User: The target is a leucine-rich repeat domain-containing protein from the bacterium Collinsella sp. An271, and the binder is a nanobody. What is there to bind?
Target sequence: MHPASSITSLDLSGCPALVSLDCSGNLIESLDLSGLPALERLDCWDNLIESLDVSACPSLWQLYCQGNRIADLTALREWLAQDGRLGAVEPQLAGEGEIEI
Starting binder sequence: QVQLQESGGGLVQAGGSLRLSCVASGRTDGIDRIVWFRQAPGKERKFVAAIQGDVTLYAESVKGRFTISRDNAKNTVHLQMNSLKPEDTAVYYCHSYDRWTREGYWGKGTQVTVSS

Co-folded model of the target and the binder:
């Protein structure tokens, strides 16, 4: 018998009515949101995601995706800067910046 | 506050081995995942290996050569690096998030140099 285990992938294709998803603190490398038009809150921080496209989630207002490996944050920063949006997209674990203490 | 500290780096000939350690200290209750990254001169920082609970994950370039393991009693994670190649030359960093505060922590890094 083993304690709770971490996941490396998550299949969301059967959940089109999903409003809230918290998959934070796992080993996920990619997350496909194309089947989640009703999603309002996504917490996926502290994974190993390399790219994240939230354009399929028009109802999304909360996004925490810091602590991943997302290299291009342009669209996510623009998303977060809009009124009524809550979350964090930085820092990321991969990239060109110096390591801060 | 959490502090991560890497050790075990050094100079080794190709084909050799090194064992890195990442020790977490401070308020470690929320520290579960440890992820190793490496950064070669002039290159982007790249994922190497991760451990969380019993689950391990490796970059394809190190599978079969590197092994990550954990001593939970000492808040220490080890990276055993075998069959080292010159392309493994980099500064190796460990990272973890505190799951309760959502704060991330990096070590200062340890240099690994593999001579041909």
């Amino acid at each position: 018998m083993h304690p709770a285990s971490s996941i490396t992938s998550l299949d969301l294709s059967g959940c089109p009515a999903l409003v809230s998803l918290d998959c934070s603190g796992n080993l996920i490398e990619s997350l496909d949101l194309s089947g989640l038009p009703a999603l309002e809150r996504l917490d996926c921080w502290d994974n190993l995601i390399e790219s994240l496209d939230v354009s399929a989630c028009p109802s999304l207002w909360q996004l925490y995706c810091q602590g991943n490996r997302i290299a291009d944050l342009t669209a996510l920063r623009e998303w977060l800067a809009q009124d009524g949006r809550l979350g964090a997209v930085e820092p990321q674990l991969a990239g060109e910046g110096e390591i801060e203490i | 506050q959490v502090q991560l500290q890497e050790s075990g780096g050094g100079l080794v000939q190709a084909g050799g081995s090194l064992r890195l350690s990442c020790v977490a200290s401070g308020r470690t209750d929320g520290i579960d995942r440890i992820v190793w990254f490496r950064q070669a001169p002039g290159k982007e920082r790249k994922f190497v290996a991760a451990i969380q609970g019993d689950v391990t994950l490796y970059a394809e370039s190190v599978k079969g050569r590197f092994t990550i393991s954990r001593d939970n009693a000492k808040n220490t994670v080890h990276l055993q690096m075998n069959s080292l190649k010159p392309e493994d030359t980099a500064v190796y960093y460990c990272h973890s998030y505190d799951r309760w505060t959502r704060e991330g922590y990096w070590g200062k890094g340890t240099q690994v140099t593999v001579s041909s």

Expert: Leucine-rich repeats are short motifs that stack into a curved domain, often one that binds other proteins. The modelled site lies in the target's loops: the N-terminal stretch from Met1 to Thr8, the turns around Ser24 to Glu29, Trp45 to Leu48 and Gln66 to Arg69, and the C-terminal tail from Pro91 to Ile101. It mixes greasy residues (Leu27, Leu48, Leu93, Ile99), an aromatic one (Trp45) and acids (Glu29, Asp46, Glu96). Structures and binding changes alike are a structure prediction model's judgement of the interface; nothing here is measured in the lab. Binder residues are numbered straight along the chain, not by an antibody scheme.

User: The first trial is in CDR2. Were the binder to carry p.Asp54Pro, how would it fare against the target relative to the working design?

Expert: Likely on par with it, so the working design stays as it is. Asp54 has no steady contact with the target, and neither does Pro54. With no contact to lose, a level prediction is unsurprising, even though the replacement removes a negative charge.

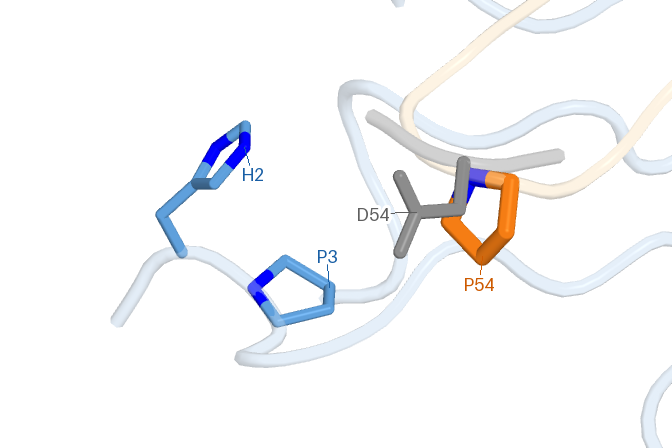
Close-up of p.Asp54Pro near the target's His2 and Pro3, with the old side chain in gray, the new one in orange and the target's residues in blue. Throughout, dashed lines are the polar contacts of just the one model drawn; only those that persist from model to model count as bonds in the text.

User: Next, CDR3. What is the impact of p.Arg102Tyr on the binding strength of this binder?

Expert: Predicted binding strength is unaffected, and Arg102 stays. Arg102 packs against the target's Trp45, and Tyr102 does the same, plausibly because an aromatic ring also suits a tryptophan. Elsewhere the model trades contacts: the binder's Tyr97 now touches Gly25, while its Arg33 loses a salt bridge with Asp46.

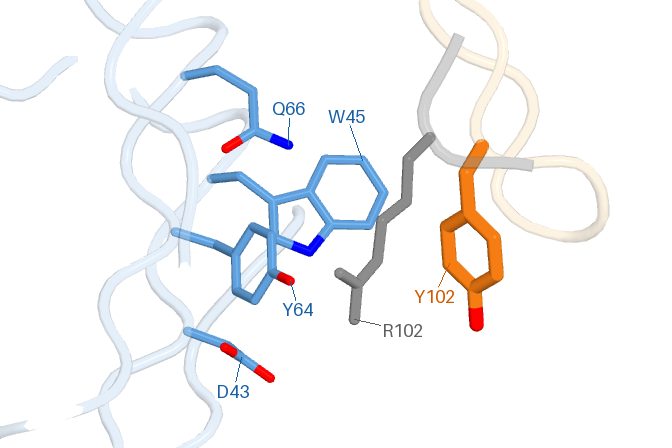
Close-up of p.Arg102Tyr with the target's Asp43, Trp45, Tyr64 and Gln66.

User: Now two replacements together, one in CDR2 and one in CDR3. Does p.Asp54Thr + p.His95Ile disrupt the binder's association with the target?

Expert: Yes, association is predicted to be disrupted, and the pair is dropped. Position 54 starts without a steady contact, whereas His95 packs against the target's Leu93. With both changes in place the model no longer settles on a pose it trusts, so no new contacts can be read. Isoleucine lacks histidine's polar ring, which may matter, but the trial doesn't separate the two replacements.

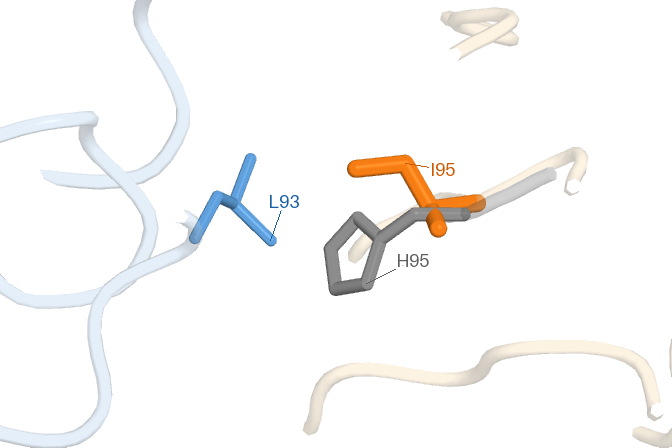
Close-up of p.His95Ile beside the target's Leu93.

User: Arg33 sits in CDR1. What happens to binding of the target when the binder carries p.Arg33Met?

Expert: Binding probably deteriorates, so Arg33 is kept. In the working design this side chain forms a salt bridge with the target's Asp46, hydrogen-bonds to the backbone of Asn26 and Asp46, and packs on Leu27 and Asp46. Methionine is uncharged and nonpolar, so it can replace neither the salt bridge nor the hydrogen bonds, a likely reason for the loss of a dependable pose.

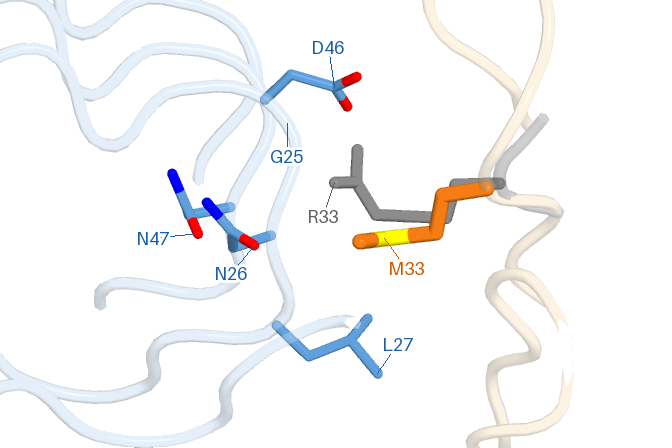
Close-up of p.Arg33Met, laid onto the earlier design's pose, with the target's Gly25, Asn26, Leu27, Asp46 and Asn47.

User: What does p.Arg33Gly + p.Tyr97Ser, spanning CDR1 and CDR3, do to the binding of the binder?

Expert: It is predicted to impair binding severely, and neither replacement is carried forward. Arg33 supplies the contacts just described, while Tyr97 packs on the target's Trp45, Asp46 and Gly67. Glycine has no side chain and serine only a small polar one, so much of both contact sets would probably go. The pose becomes unreliable, and this pair can't show how the damage divides.

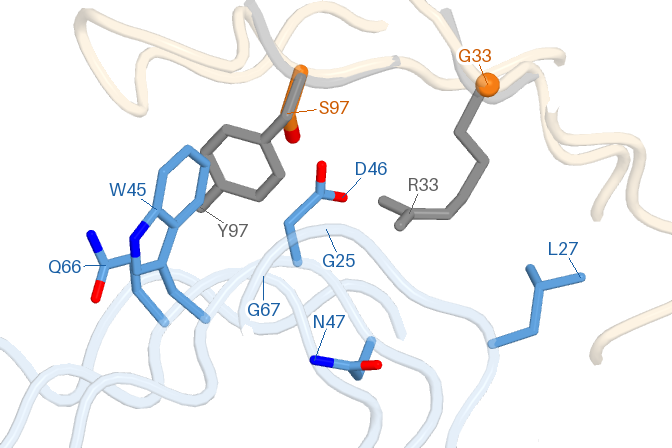
Close-up of p.Arg33Gly + p.Tyr97Ser, laid onto the earlier design's pose, with the target's Gly25, Leu27, Trp45, Asp46, Asn47, Gln66 and Gly67.

User: Back to position 33 alone. How would you characterise the binding outcome of p.Arg33Thr?

Expert: Impaired binding, by prediction, so the arginine remains. Threonine can still hydrogen-bond, but it is shorter and carries no charge to pair with the target's Asp46. That missing charge is a plausible cause, though the model offers no trustworthy pose in which to check what Thr33 touches.

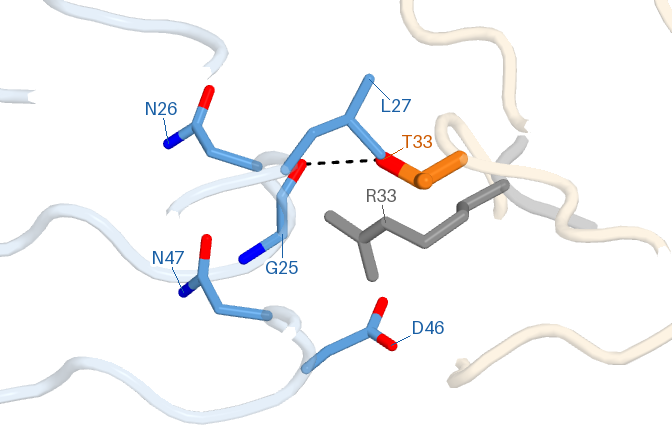
Close-up of p.Arg33Thr with the target's Gly25, Asn26, Leu27, Asp46 and Asn47.

User: Two CDR2 replacements next. Were the binder to carry p.Gln52Arg + p.Val55Phe, how would it fare relative to the working design?

Expert: Likely on par with it, so Gln52 and Val55 both stay. Gln52 packs on the target's Ser6 and Leu27 and its side chain hydrogen-bonds to the backbone of Gly25; Val55 packs on Leu27. In the new model Arg52 forms a salt bridge with Asp46, hydrogen-bonds to the backbone of Gly25, Asn26 and Asp46, and packs on His2 and Gly25, while Phe55 reaches Leu27 and Leu48. The whole pose shifts, however, and the binder's Arg33 gives up its contacts with Asn26 and Leu27 while gaining a hydrogen bond to the backbone of Gly67. Gains and losses may simply offset.

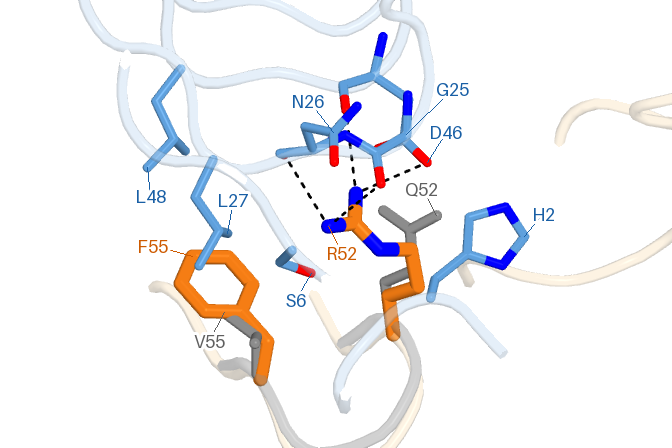
Close-up of p.Gln52Arg + p.Val55Phe, with the old binder laid onto the new pose, and the target's His2, Ser6, Gly25, Asn26, Leu27, Asp46 and Leu48.

User: What is the impact of p.Arg33Tyr on the binding strength of this binder?

Expert: Predicted binding strength falls by a large margin, and Arg33 stays. Tyrosine is big and can hydrogen-bond, yet it lacks the positive charge that pairs with the target's Asp46. Size and polarity alone do not seem to be enough here, and no confident arrangement emerges for the new side chain.

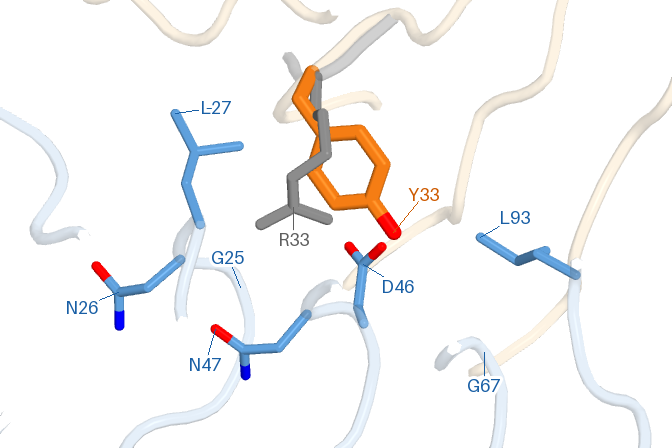
Close-up of p.Arg33Tyr, laid onto the earlier design's pose, with the target's Gly25, Asn26, Leu27, Asp46, Asn47, Gly67 and Leu93.

User: Returning to CDR3, does p.Arg102Trp disrupt the binder's association with the target?

Expert: No, association is predicted to be unaffected, and the working design does not change. Trp102 packs on the target's Trp45 just as Arg102 does, a natural match between two aromatic side chains. The binder's Leu57 also picks up a contact with Leu27, without any predicted benefit overall.

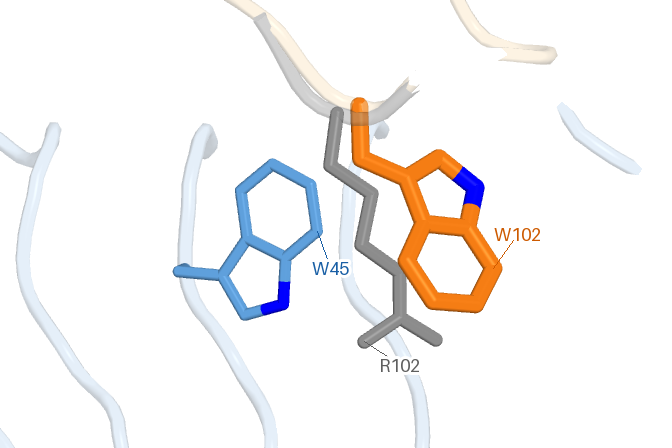
Close-up of p.Arg102Trp beside the target's Trp45, with the old binder laid onto the new pose.

User: What happens to binding of the target when the binder carries p.Arg33Gly by itself?

Expert: Binding probably deteriorates sharply, so this too is set aside. Glycine removes the whole side chain, and with it every side-chain contact to Asn26, Leu27 and Asp46 on the target. Since this replacement alone is predicted to do great harm, the earlier pair with p.Tyr97Ser says little about Tyr97's own share.

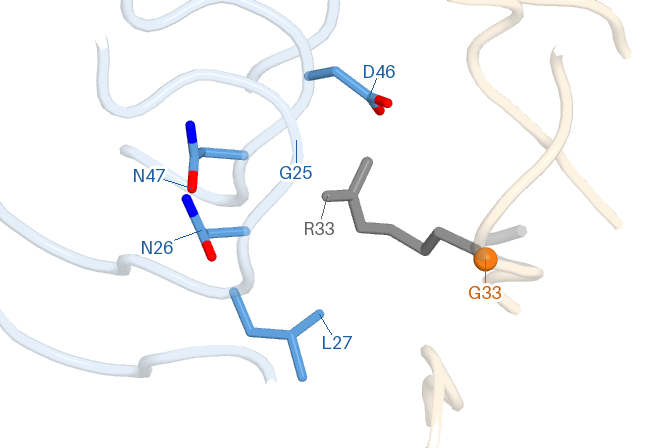
Close-up of p.Arg33Gly, laid onto the earlier design's pose, with the target's Gly25, Asn26, Leu27, Asp46 and Asn47.

User: And what does p.Arg33Glu do to the binding of the binder?

Expert: It is expected to impair binding badly, and Arg33 is retained. Glutamate turns a positive charge into a negative one opposite the target's Asp46, so attraction probably becomes repulsion. The model finds no pose it can stand behind.

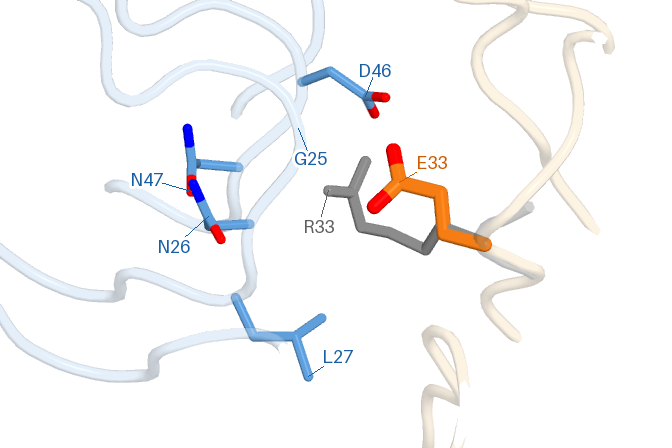
Close-up of p.Arg33Glu, laid onto the earlier design's pose, with the target's Gly25, Asn26, Leu27, Asp46 and Asn47.

User: How would you characterise the binding outcome of p.Arg33Pro?

Expert: Impaired binding, again by prediction, and the arginine stays. Proline's side chain is nonpolar and uncharged, so it can provide neither the salt bridge to the target's Asp46 nor the hydrogen bonds to the backbone of Asn26 and Asp46. The predicted loss is clear but smaller than with glycine, tyrosine or glutamate, a difference the contacts don't explain.

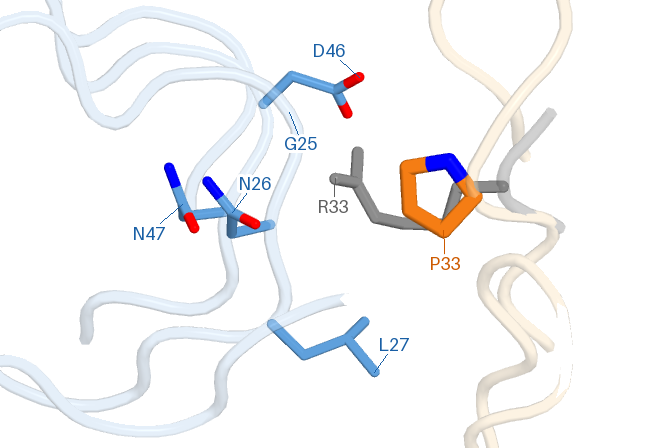
Close-up of p.Arg33Pro, laid onto the earlier design's pose, with the target's Gly25, Asn26, Leu27, Asp46 and Asn47.

User: Position 57 is at the end of CDR2. Were the binder to carry p.Leu57Val, how would it fare relative to the working design?

Expert: Likely better, so Val57 joins the working design. Leu57 packs only on the target's Glu29, whereas Val57 touches Leu27, Glu29 and Leu48. The smaller nonpolar side chain seems to fit better among those two leucines. The binder's Arg33 also gains a hydrogen bond to the backbone of Asn47.

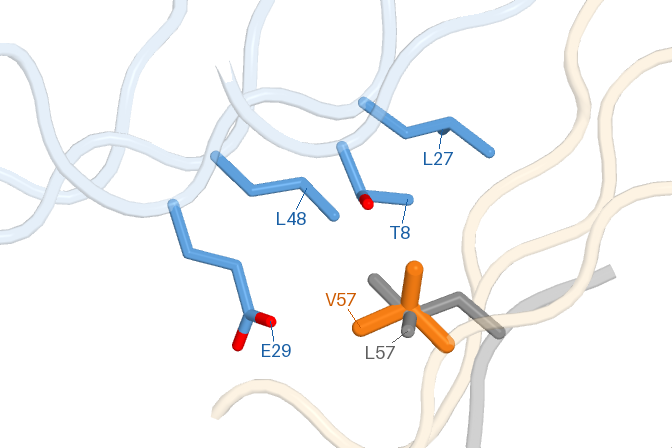
Close-up of p.Leu57Val with the target's Thr8, Leu27, Glu29 and Leu48.

User: With Val57 in place, what is the impact of p.Gly104Asn, in CDR3, on binding strength?

Expert: Predicted binding strength drops heavily, and Gly104 is kept. Gly104 makes only marginal contact with the target's Glu100, so lost contacts don't explain the size of the fall. Asparagine adds a polar side chain where there was none, and the loop may not accommodate it, but without a reliable pose that remains a guess.

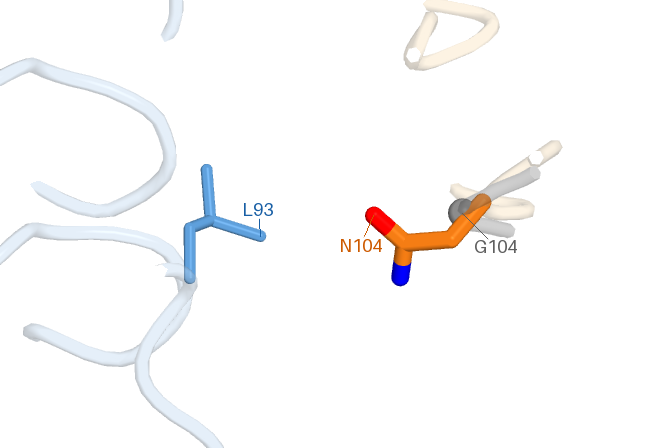
Close-up of p.Gly104Asn near the target's Leu93.

User: Does p.Gln52Arg, this time without a change at position 55, disrupt the binder's association with the target?

Expert: Yes, association is predicted to be disrupted, so Gln52 stays. In the working design its backbone hydrogen-bonds to the target's Ser6, while its side chain packs on Ser6, Asn26 and Leu27 and hydrogen-bonds to the backbone of Gly25. Arg52 keeps the Gly25 and Leu27 contacts and hydrogen-bonds to Asn26, but loses Ser6. The binder's Arg45 also loses a backbone hydrogen bond with Gly95, while Arg102 gains a salt bridge with Asp43. The added charge apparently doesn't repay the losses.

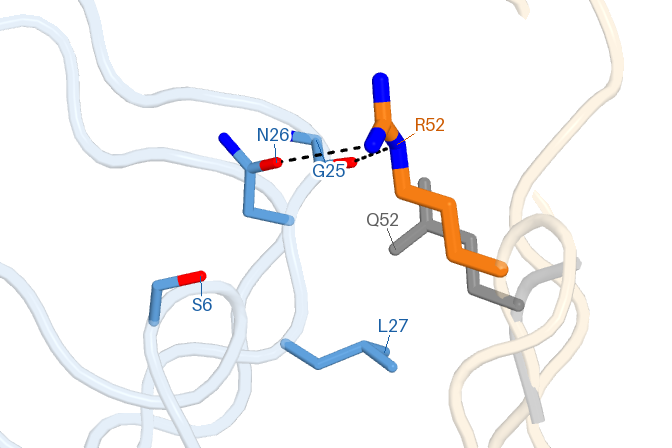
Close-up of p.Gln52Arg with the target's Ser6, Gly25, Asn26 and Leu27.

User: What happens to binding of the target when the binder carries p.His95Leu in CDR3?

Expert: Binding probably deteriorates greatly, and His95 remains. It packs on the target's Leu93, where a leucine might look like a good greasy partner. The prediction disagrees and the pose falls apart, which hints that histidine's polar, aromatic character matters here beyond simple packing.

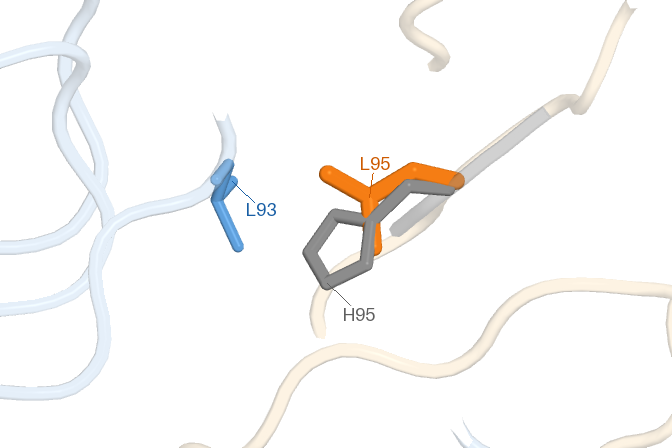
Close-up of p.His95Leu, laid onto the earlier design's pose, beside the target's Leu93.

User: Position 52 once more. What does p.Gln52Gly do to the binding of the binder?

Expert: It is predicted to enhance binding strongly, and Gly52 joins Val57 in the working design. The backbone hydrogen bond to the target's Ser6 survives, while the glutamine side chain's contacts with Ser6, Gly25, Asn26 and Leu27 disappear. The binder's Arg33 now packs on Gly25 and Asn26 and hydrogen-bonds to the backbone of Gly25, though it gives up its packing on Asp46 and its hydrogen bond to Asn47. Removing a side chain probably makes room for the arginine.

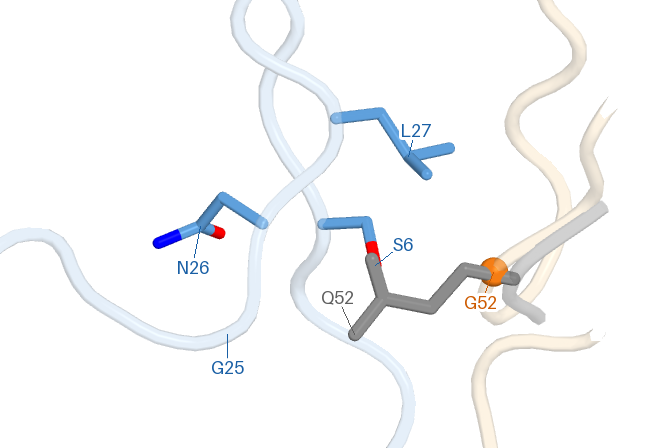
Close-up of p.Gln52Gly with the target's Ser6, Gly25, Asn26 and Leu27.

User: Now a pair across CDR1 and CDR2. How would you characterise the binding outcome of p.Asp32Tyr + p.Asp54Gly?

Expert: Improved binding, by prediction, so both replacements enter the working design. Asp32 packs on the target's His2; Tyr32 packs on His2 and Ala4 and hydrogen-bonds to His2. Position 54 has only a marginal contact either way, with Ala4 before and Ser5 after. Nearby, the binder's Ile31 packs on Met1 and forms a backbone hydrogen bond with His2, and Arg33 hydrogen-bonds to Ser6. Tyrosine's larger, aromatic side chain may account for the new contacts, but the pair was never split, so the credit stays shared.

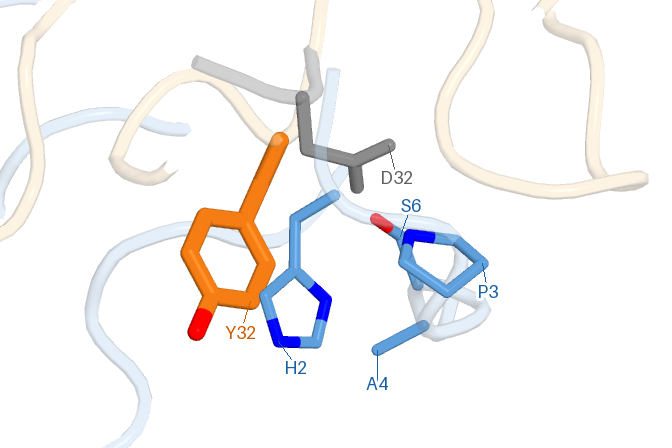
Close-up of p.Asp32Tyr with the target's His2, Pro3, Ala4 and Ser6.

User: Arg99 is in CDR3. Were the binder to carry p.Arg99Leu, how would it fare relative to the working design?

Expert: Likely far worse, so Arg99 is kept. It forms a salt bridge with the target's Asp46, hydrogen-bonds to Ser24, and packs on Ser24, Gly25 and Trp45. Leucine can pack but has neither charge nor hydrogen-bonding ability in its side chain, which probably explains why no dependable pose remains.

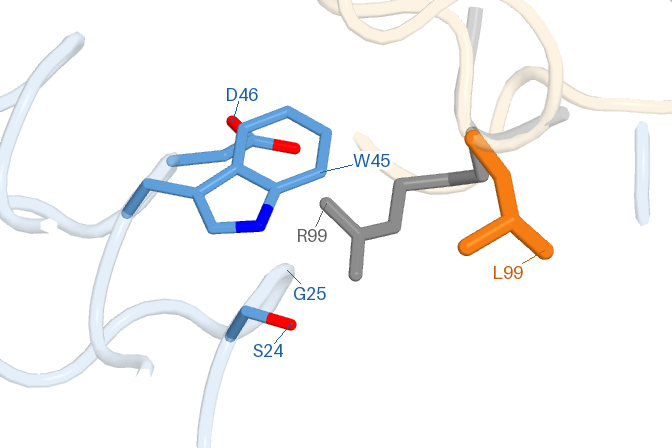
Close-up of p.Arg99Leu, laid onto the earlier design's pose, with the target's Ser24, Gly25, Trp45 and Asp46.

User: Which design stands as the best overall, and what does this target want from a binder?

Expert: The best is the starting binder with p.Asp32Tyr + p.Gln52Gly + p.Asp54Gly + p.Leu57Val, predicted to bind far better than the start, through an interface modelled with confidence.
Final binder sequence: QVQLQESGGGLVQAGGSLRLSCVASGRTDGIYRIVWFRQAPGKERKFVAAIGGGVTVYAESVKGRFTISRDNAKNTVHLQMNSLKPEDTAVYYCHSYDRWTREGYWGKGTQVTVSS

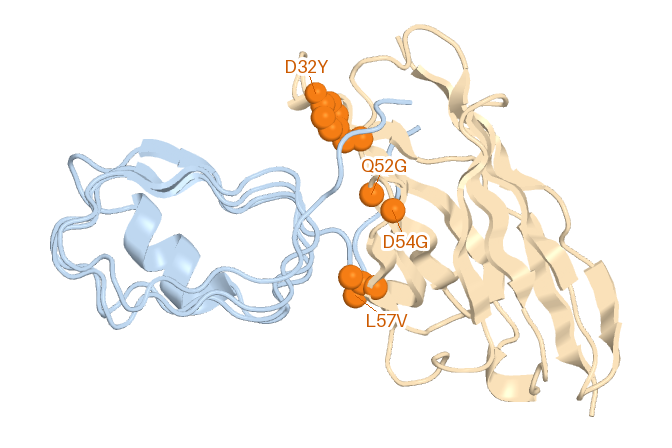
The whole final complex, with the target in pale blue, the binder in pale orange and the side chains that differ from the start as orange spheres.

User: So what should carry over to a new design?

Expert: The predictions favor positive charge facing the target's Asp46. Arg33 and Arg99 both pair with it in the final model. All six replacements tried alone at position 33 are predicted to hurt, whether nonpolar, polar, aromatic, acidic or absent; lysine is untested. At 99 only leucine was tried, with heavy predicted loss.

Around the target's Leu27 and Leu48, a compact nonpolar side chain is favored: Val57 over leucine. Position 52 favors glycine, which leaves Arg33 room. Arginine there is predicted to hurt alone and only to break even alongside Phe55.

Near Leu93, His95 looks worth keeping: leucine is predicted to be much worse, and isoleucine fared badly too, though only alongside Thr54. Against Trp45, position 102 is tolerant, with arginine, tyrosine and tryptophan predicted level. Gly104 is best left without a side chain, judging from the one replacement tried.

At the N-terminal stretch, Tyr32 looks promising beside His2, though its benefit can't be separated from Gly54's. Tyr97 packs well in the model, but its own importance remains unresolved.

What to avoid, then, is losing or reversing the charge at 33, giving up Arg99, filling position 52 with a bulky side chain, or swapping His95 for a purely greasy residue.